# Editing a nanobody against a Flavobacteriaceae histidine kinase

The target was a histidine kinase from Flavobacteriaceae, possibly a single domain of it: MTEQPNLSYIHQLSGGDKNFEEKLLIVLKHELPEEITQYRKNLKKKEFDAASSNIHKIKHKISILGLEKSYKVAEAYEDELREGNDDRAREFEEILRTMLAFIQQT

The starting binder was a nanobody (VHH) of 123 residues: QVQLVETGGGLVQPGGSLRLSCTASGFTFSDANMYWVRQAPGKGLEWLSEIDGEDGSISYADSVKGRFTISRDNAKNTLYLQMNSLQPDDTAVYFCAKIDYGSGFRGGFEAYWGQGTQVTVSS

Predicted structure:
Amino acid sequence: MTEQPNLSYIHQLSGGDKNFEEKLLIVLKHELPEEITQYRKNLKKKEFDAASSNIHKIKHKISILGLEKSYKVAEAYEDELREGNDDRAREFEEILRTMLAFIQQT
Amino acid sequence: QVQLVETGGGLVQPGGSLRLSCTASGFTFSDANMYWVRQAPGKGLEWLSEIDGEDGSISYADSVKGRFTISRDNAKNTLYLQMNSLQPDDTAVYFCAKIDYGSGFRGGFEAYWGQGTQVTVSS
Repeated sequence: MTEQPNLSYIHQLSGGDKNFEEKLLIVLKHELPEEITQYRKNLKKKEFDAASSNIHKIKHKISILGLEKSYKVAEAYEDELREGNDDRAREFEEILRTMLAFIQQT
Repeated sequence: QVQLVETGGGLVQPGGSLRLSCTASGFTFSDANMYWVRQAPGKGLEWLSEIDGEDGSISYADSVKGRFTISRDNAKNTLYLQMNSLQPDDTAVYFCAKIDYGSGFRGGFEAYWGQGTQVTVSS
């Protein structure tokens, strides 16, 4: 069973405050696509330190969307990129696609 | 304690300008991610602009790009939004915000919002 993005963690942290959740979601909907765009650009150029820094920011959104297994993948990939290893790029791209689809529907 | 106080709202004619201020306390201002959002009467929230705390990069919503300018004065712990060429559709309550993300999967986040300042653009 594949884990799916969800709002359970946001709901937990907000204590059920819907205005707080709405405000956070608006910021995420603008930040996440921009961060993904920068990551893809840097990866294509083989700018691995920059791509790793992009993943660092994206990890916050992976966490907020409740994706624990994907967070572990992102942590490993961030470190691997700093060492020049992009073997996880395809795996990470699937995580990104799933998050983008979710925030567009939300 | 974190506090954000917006000032500078008011009534202005179409085509006019206003500068909003957000005075901050209770955190290291120069490192913070800072945001402007607005809420028009009877509408949802609209993200307008942000300054990234880590690299200082600035971004704008398409609806305000070219008309609004975000800036900060770290000596005064104050975030600004310079609003030019204001139109009736810019009428809203404007909020500043600070959002911090924690470390690790369960590091959480902290988000703080000011009370907002009313901007009314009307003939």

The site was largely helical. Binder framework residues L45, W47 and W113 lay against the target stretch from E22 to H30, while Y35 of CDR1 hydrogen-bonded to target E31. In CDR2, D52 and D55 formed salt bridges with target K57. CDR3 placed Y101 against target H60 and I64, F105 across the target surface from S63 to Y71, and F109 among the hydrophobic target residues L13, F20, L24 and I64.

Numbering is sequential along each chain and follows no antibody scheme. All structures and outcomes here were computed, and none was measured. Each round was compared with the working design, the best sequence up to that point.

## Round 1: Y101R

For Y101R, the model predicted impaired binding. The tyrosine had hydrogen-bonded to target E31 and rested against target H60 and I64. Arginine kept only the H60 contact and brought a positive charge near target K61. Repulsion from that lysine was a plausible cause, and the edit was discarded.

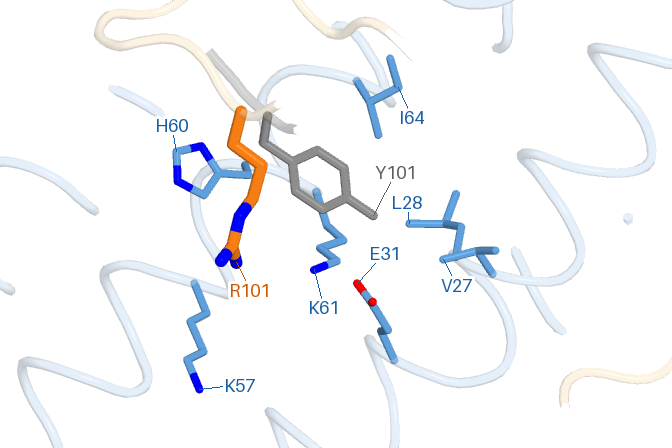
Y101R, with the old side chain in gray, the new one in orange and target residues, including E31, H60, K61 and I64, in blue. The close-ups each come from a single predicted structure, whose polar contacts are dashed; the text goes by what most predictions agree on, which may be fewer bonds.

## Round 2: Y101H

The computed binding call for Y101H was essentially no change. Like arginine, histidine stayed against target H60 while giving up target E31 and I64. Because histidine is mostly uncharged, the comparison suggested that arginine had suffered more from its charge or shape than from those missing contacts. The working design kept Y101.

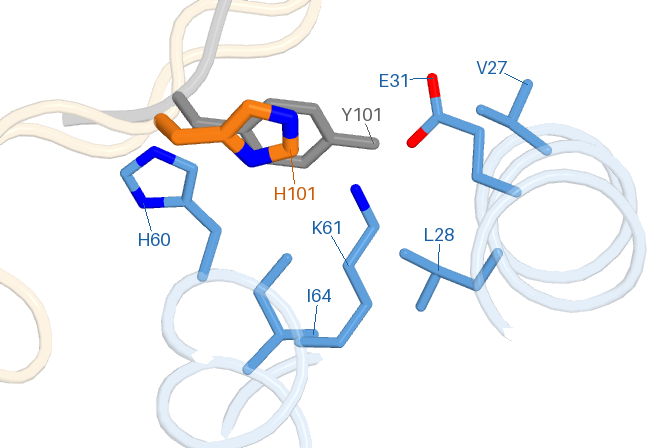
Y101H beside target E31, H60, K61 and I64.

## Round 3: E54D

With E54D, recognition of the target was expected to continue much as before. Both acids only grazed target K57 from this CDR2 position. Neighboring binder D55 lost its salt bridge to that lysine, which suggested that the bridge was dispensable while binder D52 kept its own. The edit was not retained.

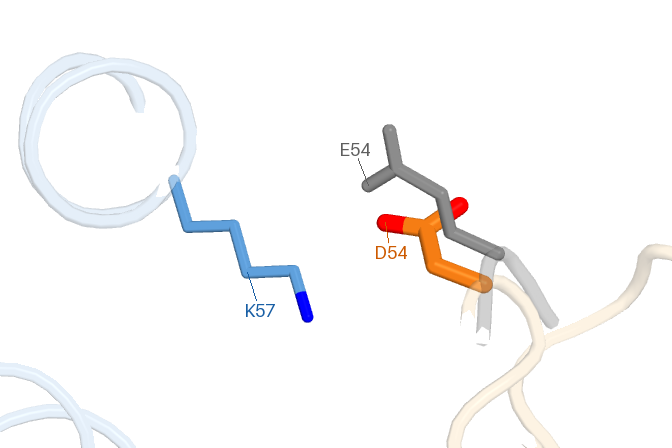
E54D near target K57.

## Round 4: Y35S/F105N/F109M

Y35S/F105N/F109M was flagged for a predicted loss of affinity. Serine at 35 no longer reached target V27 and E31, and asparagine at 105 gave up the ring's broad contact between target S63 and Y71. Methionine at 109 still occupied the hydrophobic patch, touching target L13, L24, L28 and I64. Removing so much aromatic surface may have been costly, but no single edit could be blamed. All three were dropped.

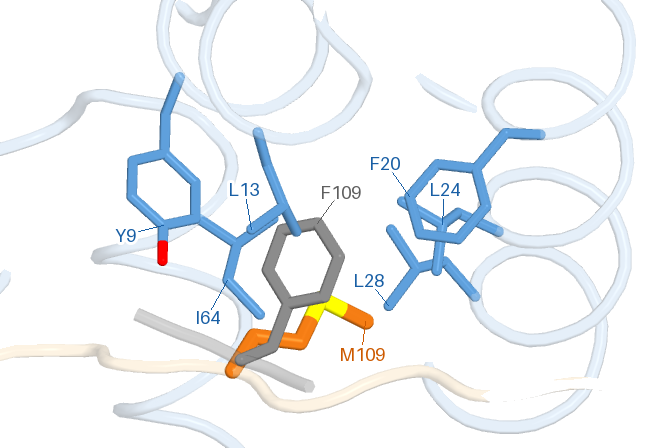
F109M among target Y9, L13, F20, L24, L28 and I64.

## Round 5: R106W

Modelled binding was about the same after R106W. This CDR3 residue hydrogen-bonded to target Y9 through its backbone, and tryptophan preserved the bond. A main-chain contact can survive a drastic change of side chain, which probably explained the tolerance. The working design kept arginine.

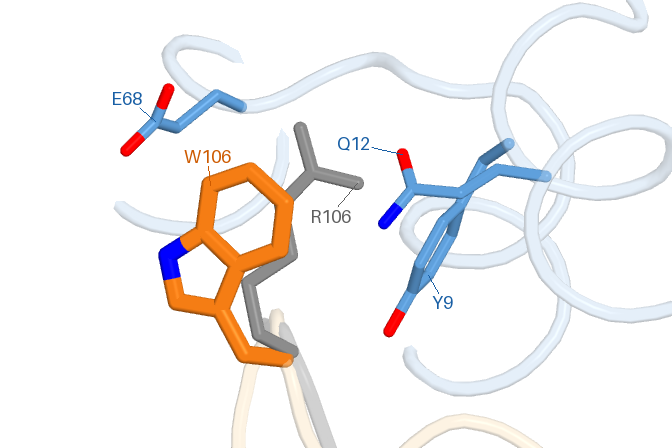
R106W near target Y9, Q12 and E68.

## Round 6: F105T

The prediction for F105T was no appreciable change in binding. Phenylalanine had covered target S63, G66, L67, E68 and Y71, whereas threonine merely brushed S63 and Y71. Elsewhere, binder F95 met target K23 and binder Y101 met target K61, but other contacts disappeared. The contacts did not readily explain why losing the ring cost so little. The edit was set aside.

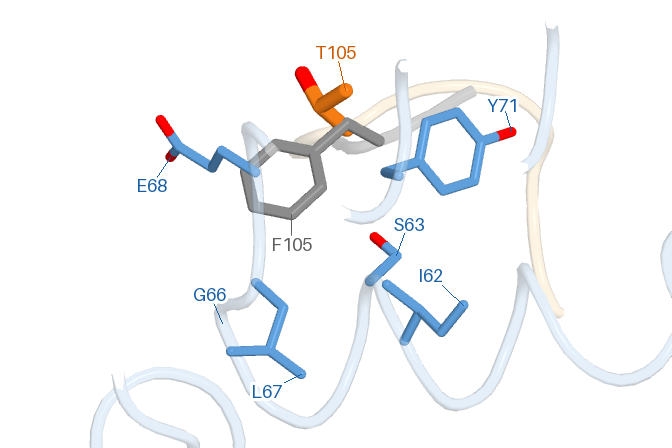
F105T against target S63, G66, L67, E68 and Y71.

## Round 7: D52G/R106T

With D52G/R106T, recognition was predicted to deteriorate. Glycine removed the salt bridge from binder position 52 to target K57, and threonine at 106 lost the backbone hydrogen bond to target Y9. Either loss could have mattered, as could added flexibility in CDR2. Neither edit was kept.

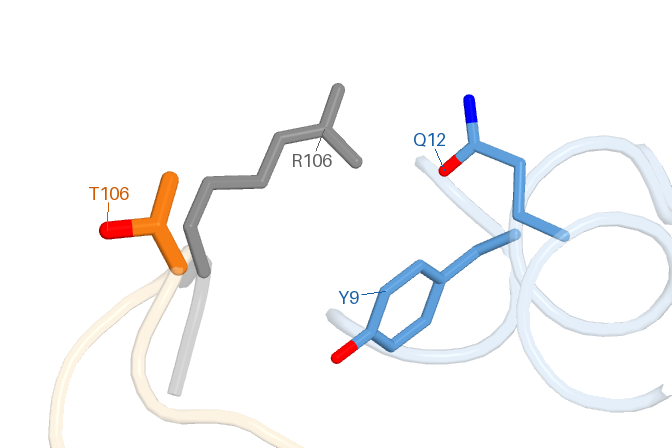
R106T near target Y9 and Q12.

## Round 8: Y101I/G107Y/F109M

The flag on Y101I/G107Y/F109M was a large predicted loss of affinity. The edits replaced both CDR3 rings that had met target I64 and put a bulky tyrosine where glycine had skirted target Y9. The nanobody could no longer be placed reliably on the target, so there were no new contacts to interpret. A disturbed loop conformation was one possible reason, and the set was rejected.

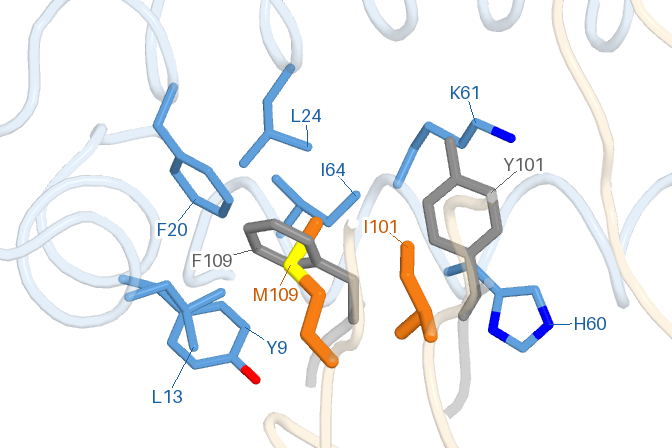
F109M and Y101I with target L13, F20, L24, H60, K61 and I64.

## Round 9: E50D

The model returned roughly unaltered binding for E50D. In CDR2, the glutamate had pressed against target E31 despite their like charges. The shorter aspartate gained a hydrogen bond to target H30 but remained near E31, and binder W47 lost contact with target V27. These shifts may have cancelled out. E50 stayed.

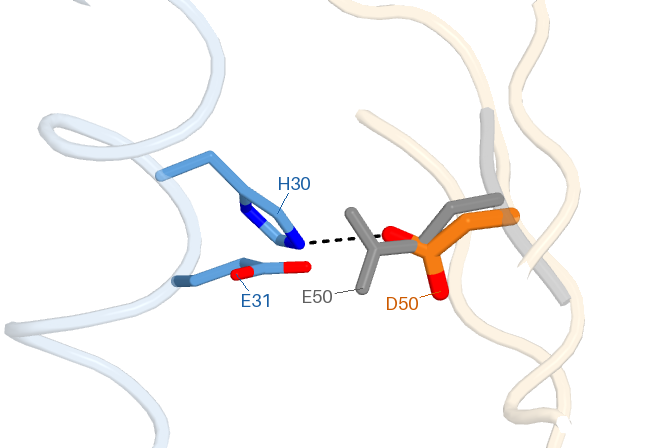
E50D beside target H30 and E31.

## Round 10: Y35R/G104M

The computed call for Y35R/G104M was no real change in binding. Arginine at 35 kept the contact with target V27 and replaced the hydrogen bond to target E31 with a salt bridge. Methionine at 104 lost the glycine's backbone bond to target Y71, and binder F105 and G108 lost backbone bonds too. Any benefit of the charge pair may have been offset in CDR3. The pair was not adopted.

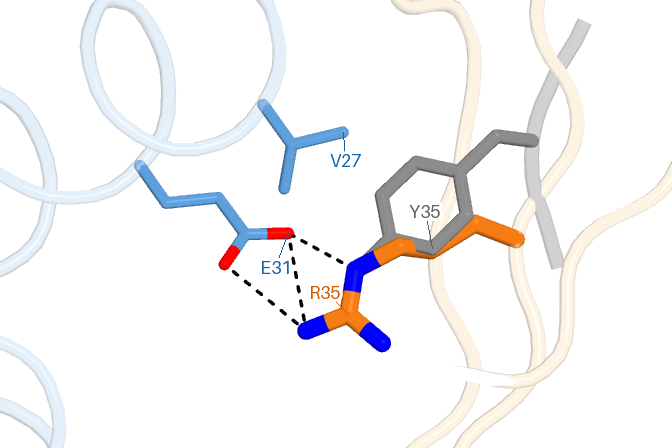
Y35R beside target V27 and E31.

## Round 11: G104Q/F105W

With G104Q/F105W, recognition of the target was predicted to improve. Tryptophan covered the same target residues as phenylalanine, and its backbone now bonded to target Y71, while glutamine at 104 made only glancing contact. Binder Y101 gained packing against target L28, E31 and K61. The benefit may therefore have come from a resettling of CDR3, although the contribution of each edit was unknown. Both entered the working design.

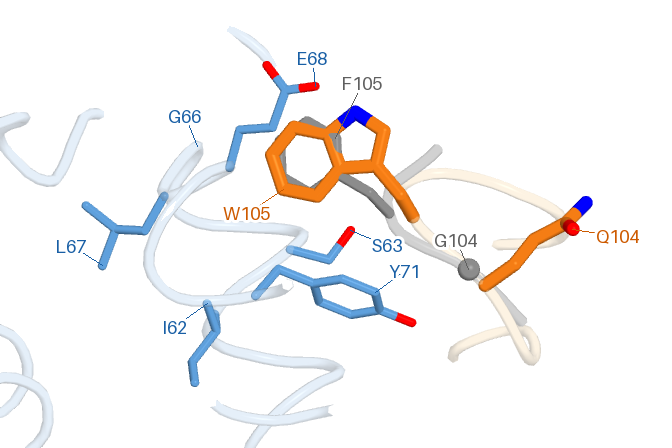
F105W and G104Q with target S63, G66, L67, E68 and Y71.

## Round 12: W105F/R106G/F109L

W105F/R106G/F109L was flagged for a predicted affinity gain. The restored phenylalanine at 105 covered the same surface, though without the backbone bond to target Y71. Glycine at 106 kept a backbone bond to target S63 and released target Y9. Leucine at 109 took up Y9 through both packing and a backbone bond, holding target L13 and I64 while losing L24.

A flexible glycine and a smaller hydrophobic side chain may together have let the loop fit more comfortably. All three edits were carried forward, alongside Q104.

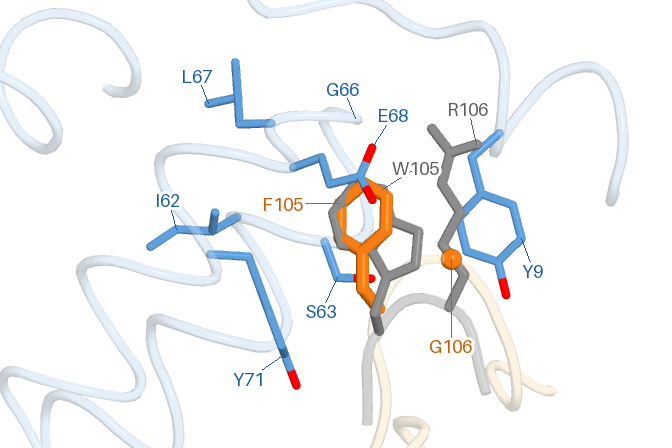
W105F and R106G with target Y9, S63, E68 and Y71.

## Round 13: I99L/S103G/Q104K

Modelled binding was impaired by I99L/S103G/Q104K, all in CDR3. Leucine at 99 kept target V27 and added target L24, while positions 103 and 104 remained at the fringe of the interface near target Y71. These contacts did not account for the loss, and the working design stood.

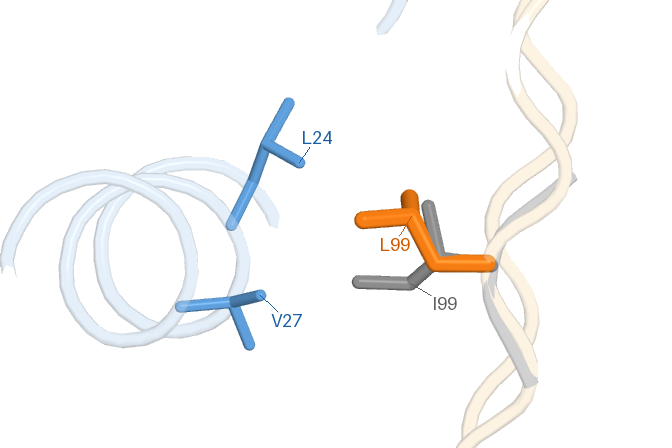
I99L beside target L24 and V27.

## Round 14: E50I/S103W/F105Y

The binding call for E50I/S103W/F105Y was a predicted loss. Isoleucine at 50 removed the like-charge pairing with target E31, but also most of the packing there. Tryptophan at 103 reached target H56, and tyrosine at 105 added a hydrogen bond to the backbone of target G66. Lost packing or strain from the bulky tryptophan might have outweighed these additions. The set was discarded.

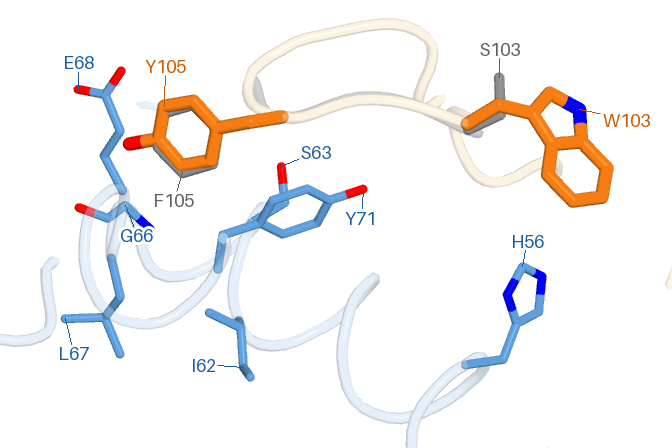
F105Y and S103W with target H56, S63, G66 and Y71.

## Round 15: L109K

With L109K, recognition was expected to deteriorate sharply. Leucine had nestled against target Y9, L13 and I64, whereas the lysine variant yielded no trustworthy bound arrangement. Burying a charge among nonpolar side chains means stripping away its water with little in return, a likely reason for the result. Leucine was retained.

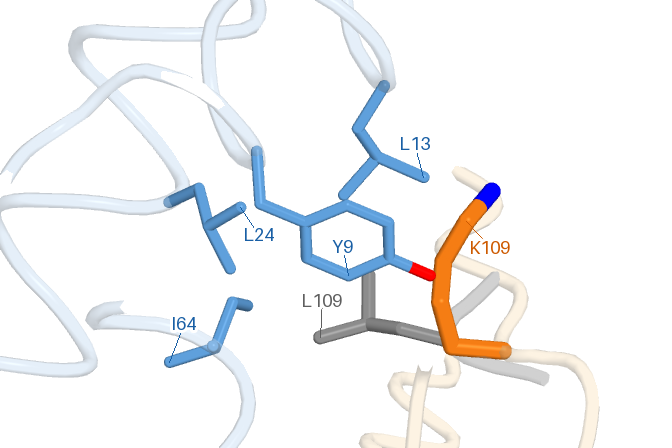
L109K among target Y9, L13, L24 and I64.

## Round 16: G106I

G106I was flagged as making little difference to predicted affinity. Isoleucine preserved the backbone bond to target S63 and leaned against target Y9, whose hydrogen bond passed from the backbone of binder L109 to that of G107. There appeared to be room for a side chain but little reward for one, so glycine stayed.

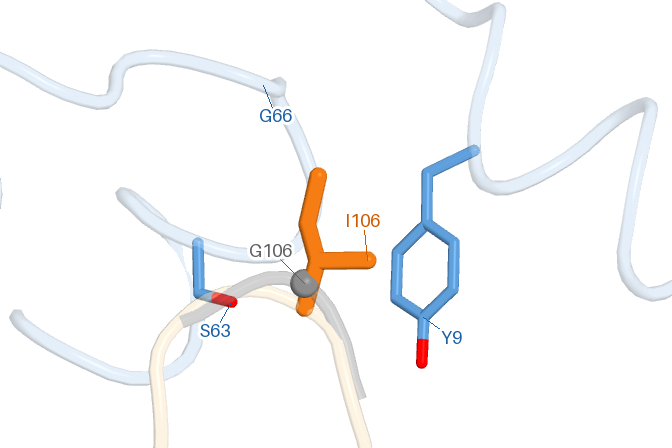
G106I near target Y9, S63 and G66.

## Round 17: M34S

For M34S, the model predicted improved binding. Neither residue at this CDR1 position made lasting contact with the target. Elsewhere, binder L45 gained packing against target I26 and binder W113 against target V27, while binder G102 lost its backbone bond to target H60. This position usually points into the nanobody core, so a smaller residue may have acted indirectly, changing how the framework met the helix. The edit joined the working design.

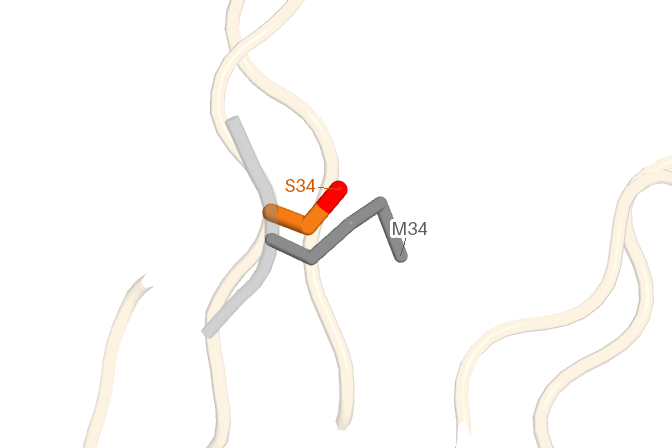
M34S, with no target residue close enough to be drawn.

## Round 18: G106P

The computed binding call for G106P was little or no change. Proline, which has no backbone amide hydrogen, lost the bond to target S63. Meanwhile, the backbone of binder Q104 bonded to target S63 and Y71, and binder G102 regained its bond to target H60. The loop seemed able to trade one set of backbone bonds for another. The edit was not kept.

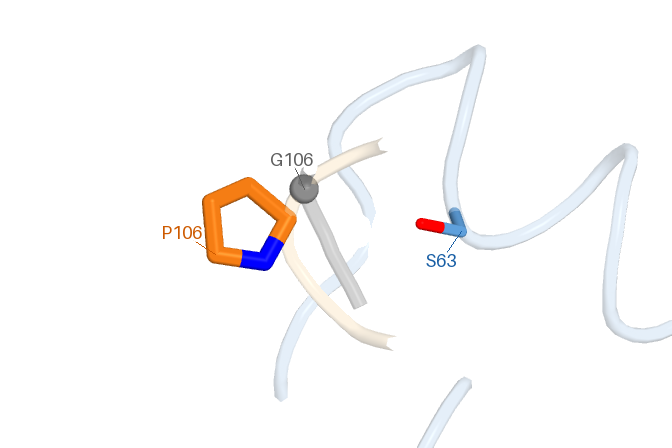
G106P beside target S63.

## Round 19: S103R/F105Y

With S103R/F105Y, recognition was predicted to remain about the same. Arginine at 103, like serine, scarcely reached target Y71. Tyrosine at 105 preserved the ring's packing and added hydrogen bonds to the backbone of target G66 and E68. Such bonds replace others to water, which may explain the lack of a net gain. Neither edit was adopted.

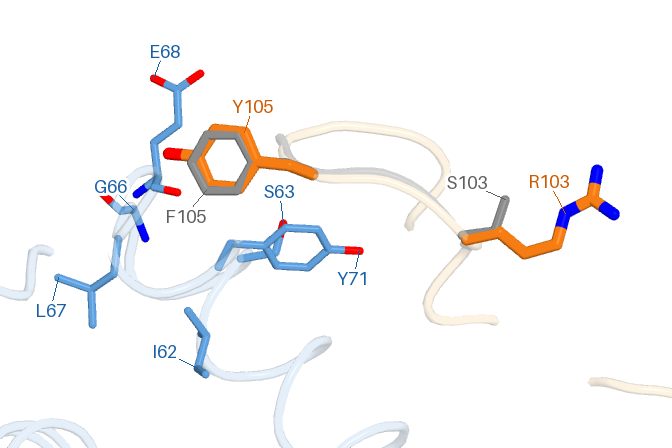
F105Y and S103R with target S63, G66, E68 and Y71.

## The resulting design: M34S/G104Q/R106G/F109L

The best design overall was the one from round 17, which was predicted to bind far better than the start and had a confidently modelled interface.

Its sequence was: QVQLVETGGGLVQPGGSLRLSCTASGFTFSDANSYWVRQAPGKGLEWLSEIDGEDGSISYADSVKGRFTISRDNAKNTLYLQMNSLQPDDTAVYFCAKIDYGSQFGGGLEAYWGQGTQVTVSS

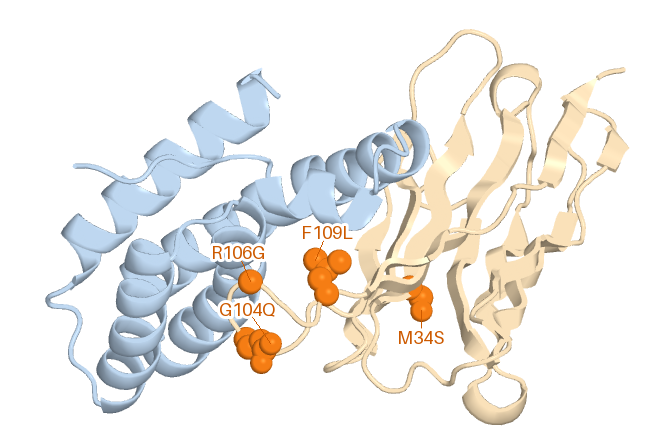
The whole final complex, with the target in pale blue, the binder in pale orange and the side chains that differ from the start as orange spheres.

## What the predictions favored

The predictions favored a binder that laid CDR3 across the surface around target I64. Binder position 109 called for a nonpolar side chain against target Y9, L13 and I64: leucine belonged to an improving set, whereas lysine alone caused a large loss. At binder position 101, tyrosine bridged target E31, H60 and K61, and histidine was tolerated. Position 105 carried an aromatic ring over target S63 to Y71 in every working design, although threonine was tolerated in the starting background. Position 106 worked mainly through its backbone and accepted very different residues.

Around this center, the favored design kept binder Y35 against target V27 and E31, and the acids D52 and D55 beside target K57. Hydrophobic framework residues L45, W47, F95 and W113 lined the target from F20 to H30, though they were never edited. Serine was preferred to methionine at binder position 34, apparently through an indirect effect.

The clearest things to avoid were a positive charge at binder position 109 or at 101, next to target K61, and the removal of several interface rings at once. Extra hydrogen bonds or salt bridges did not reliably improve predicted binding.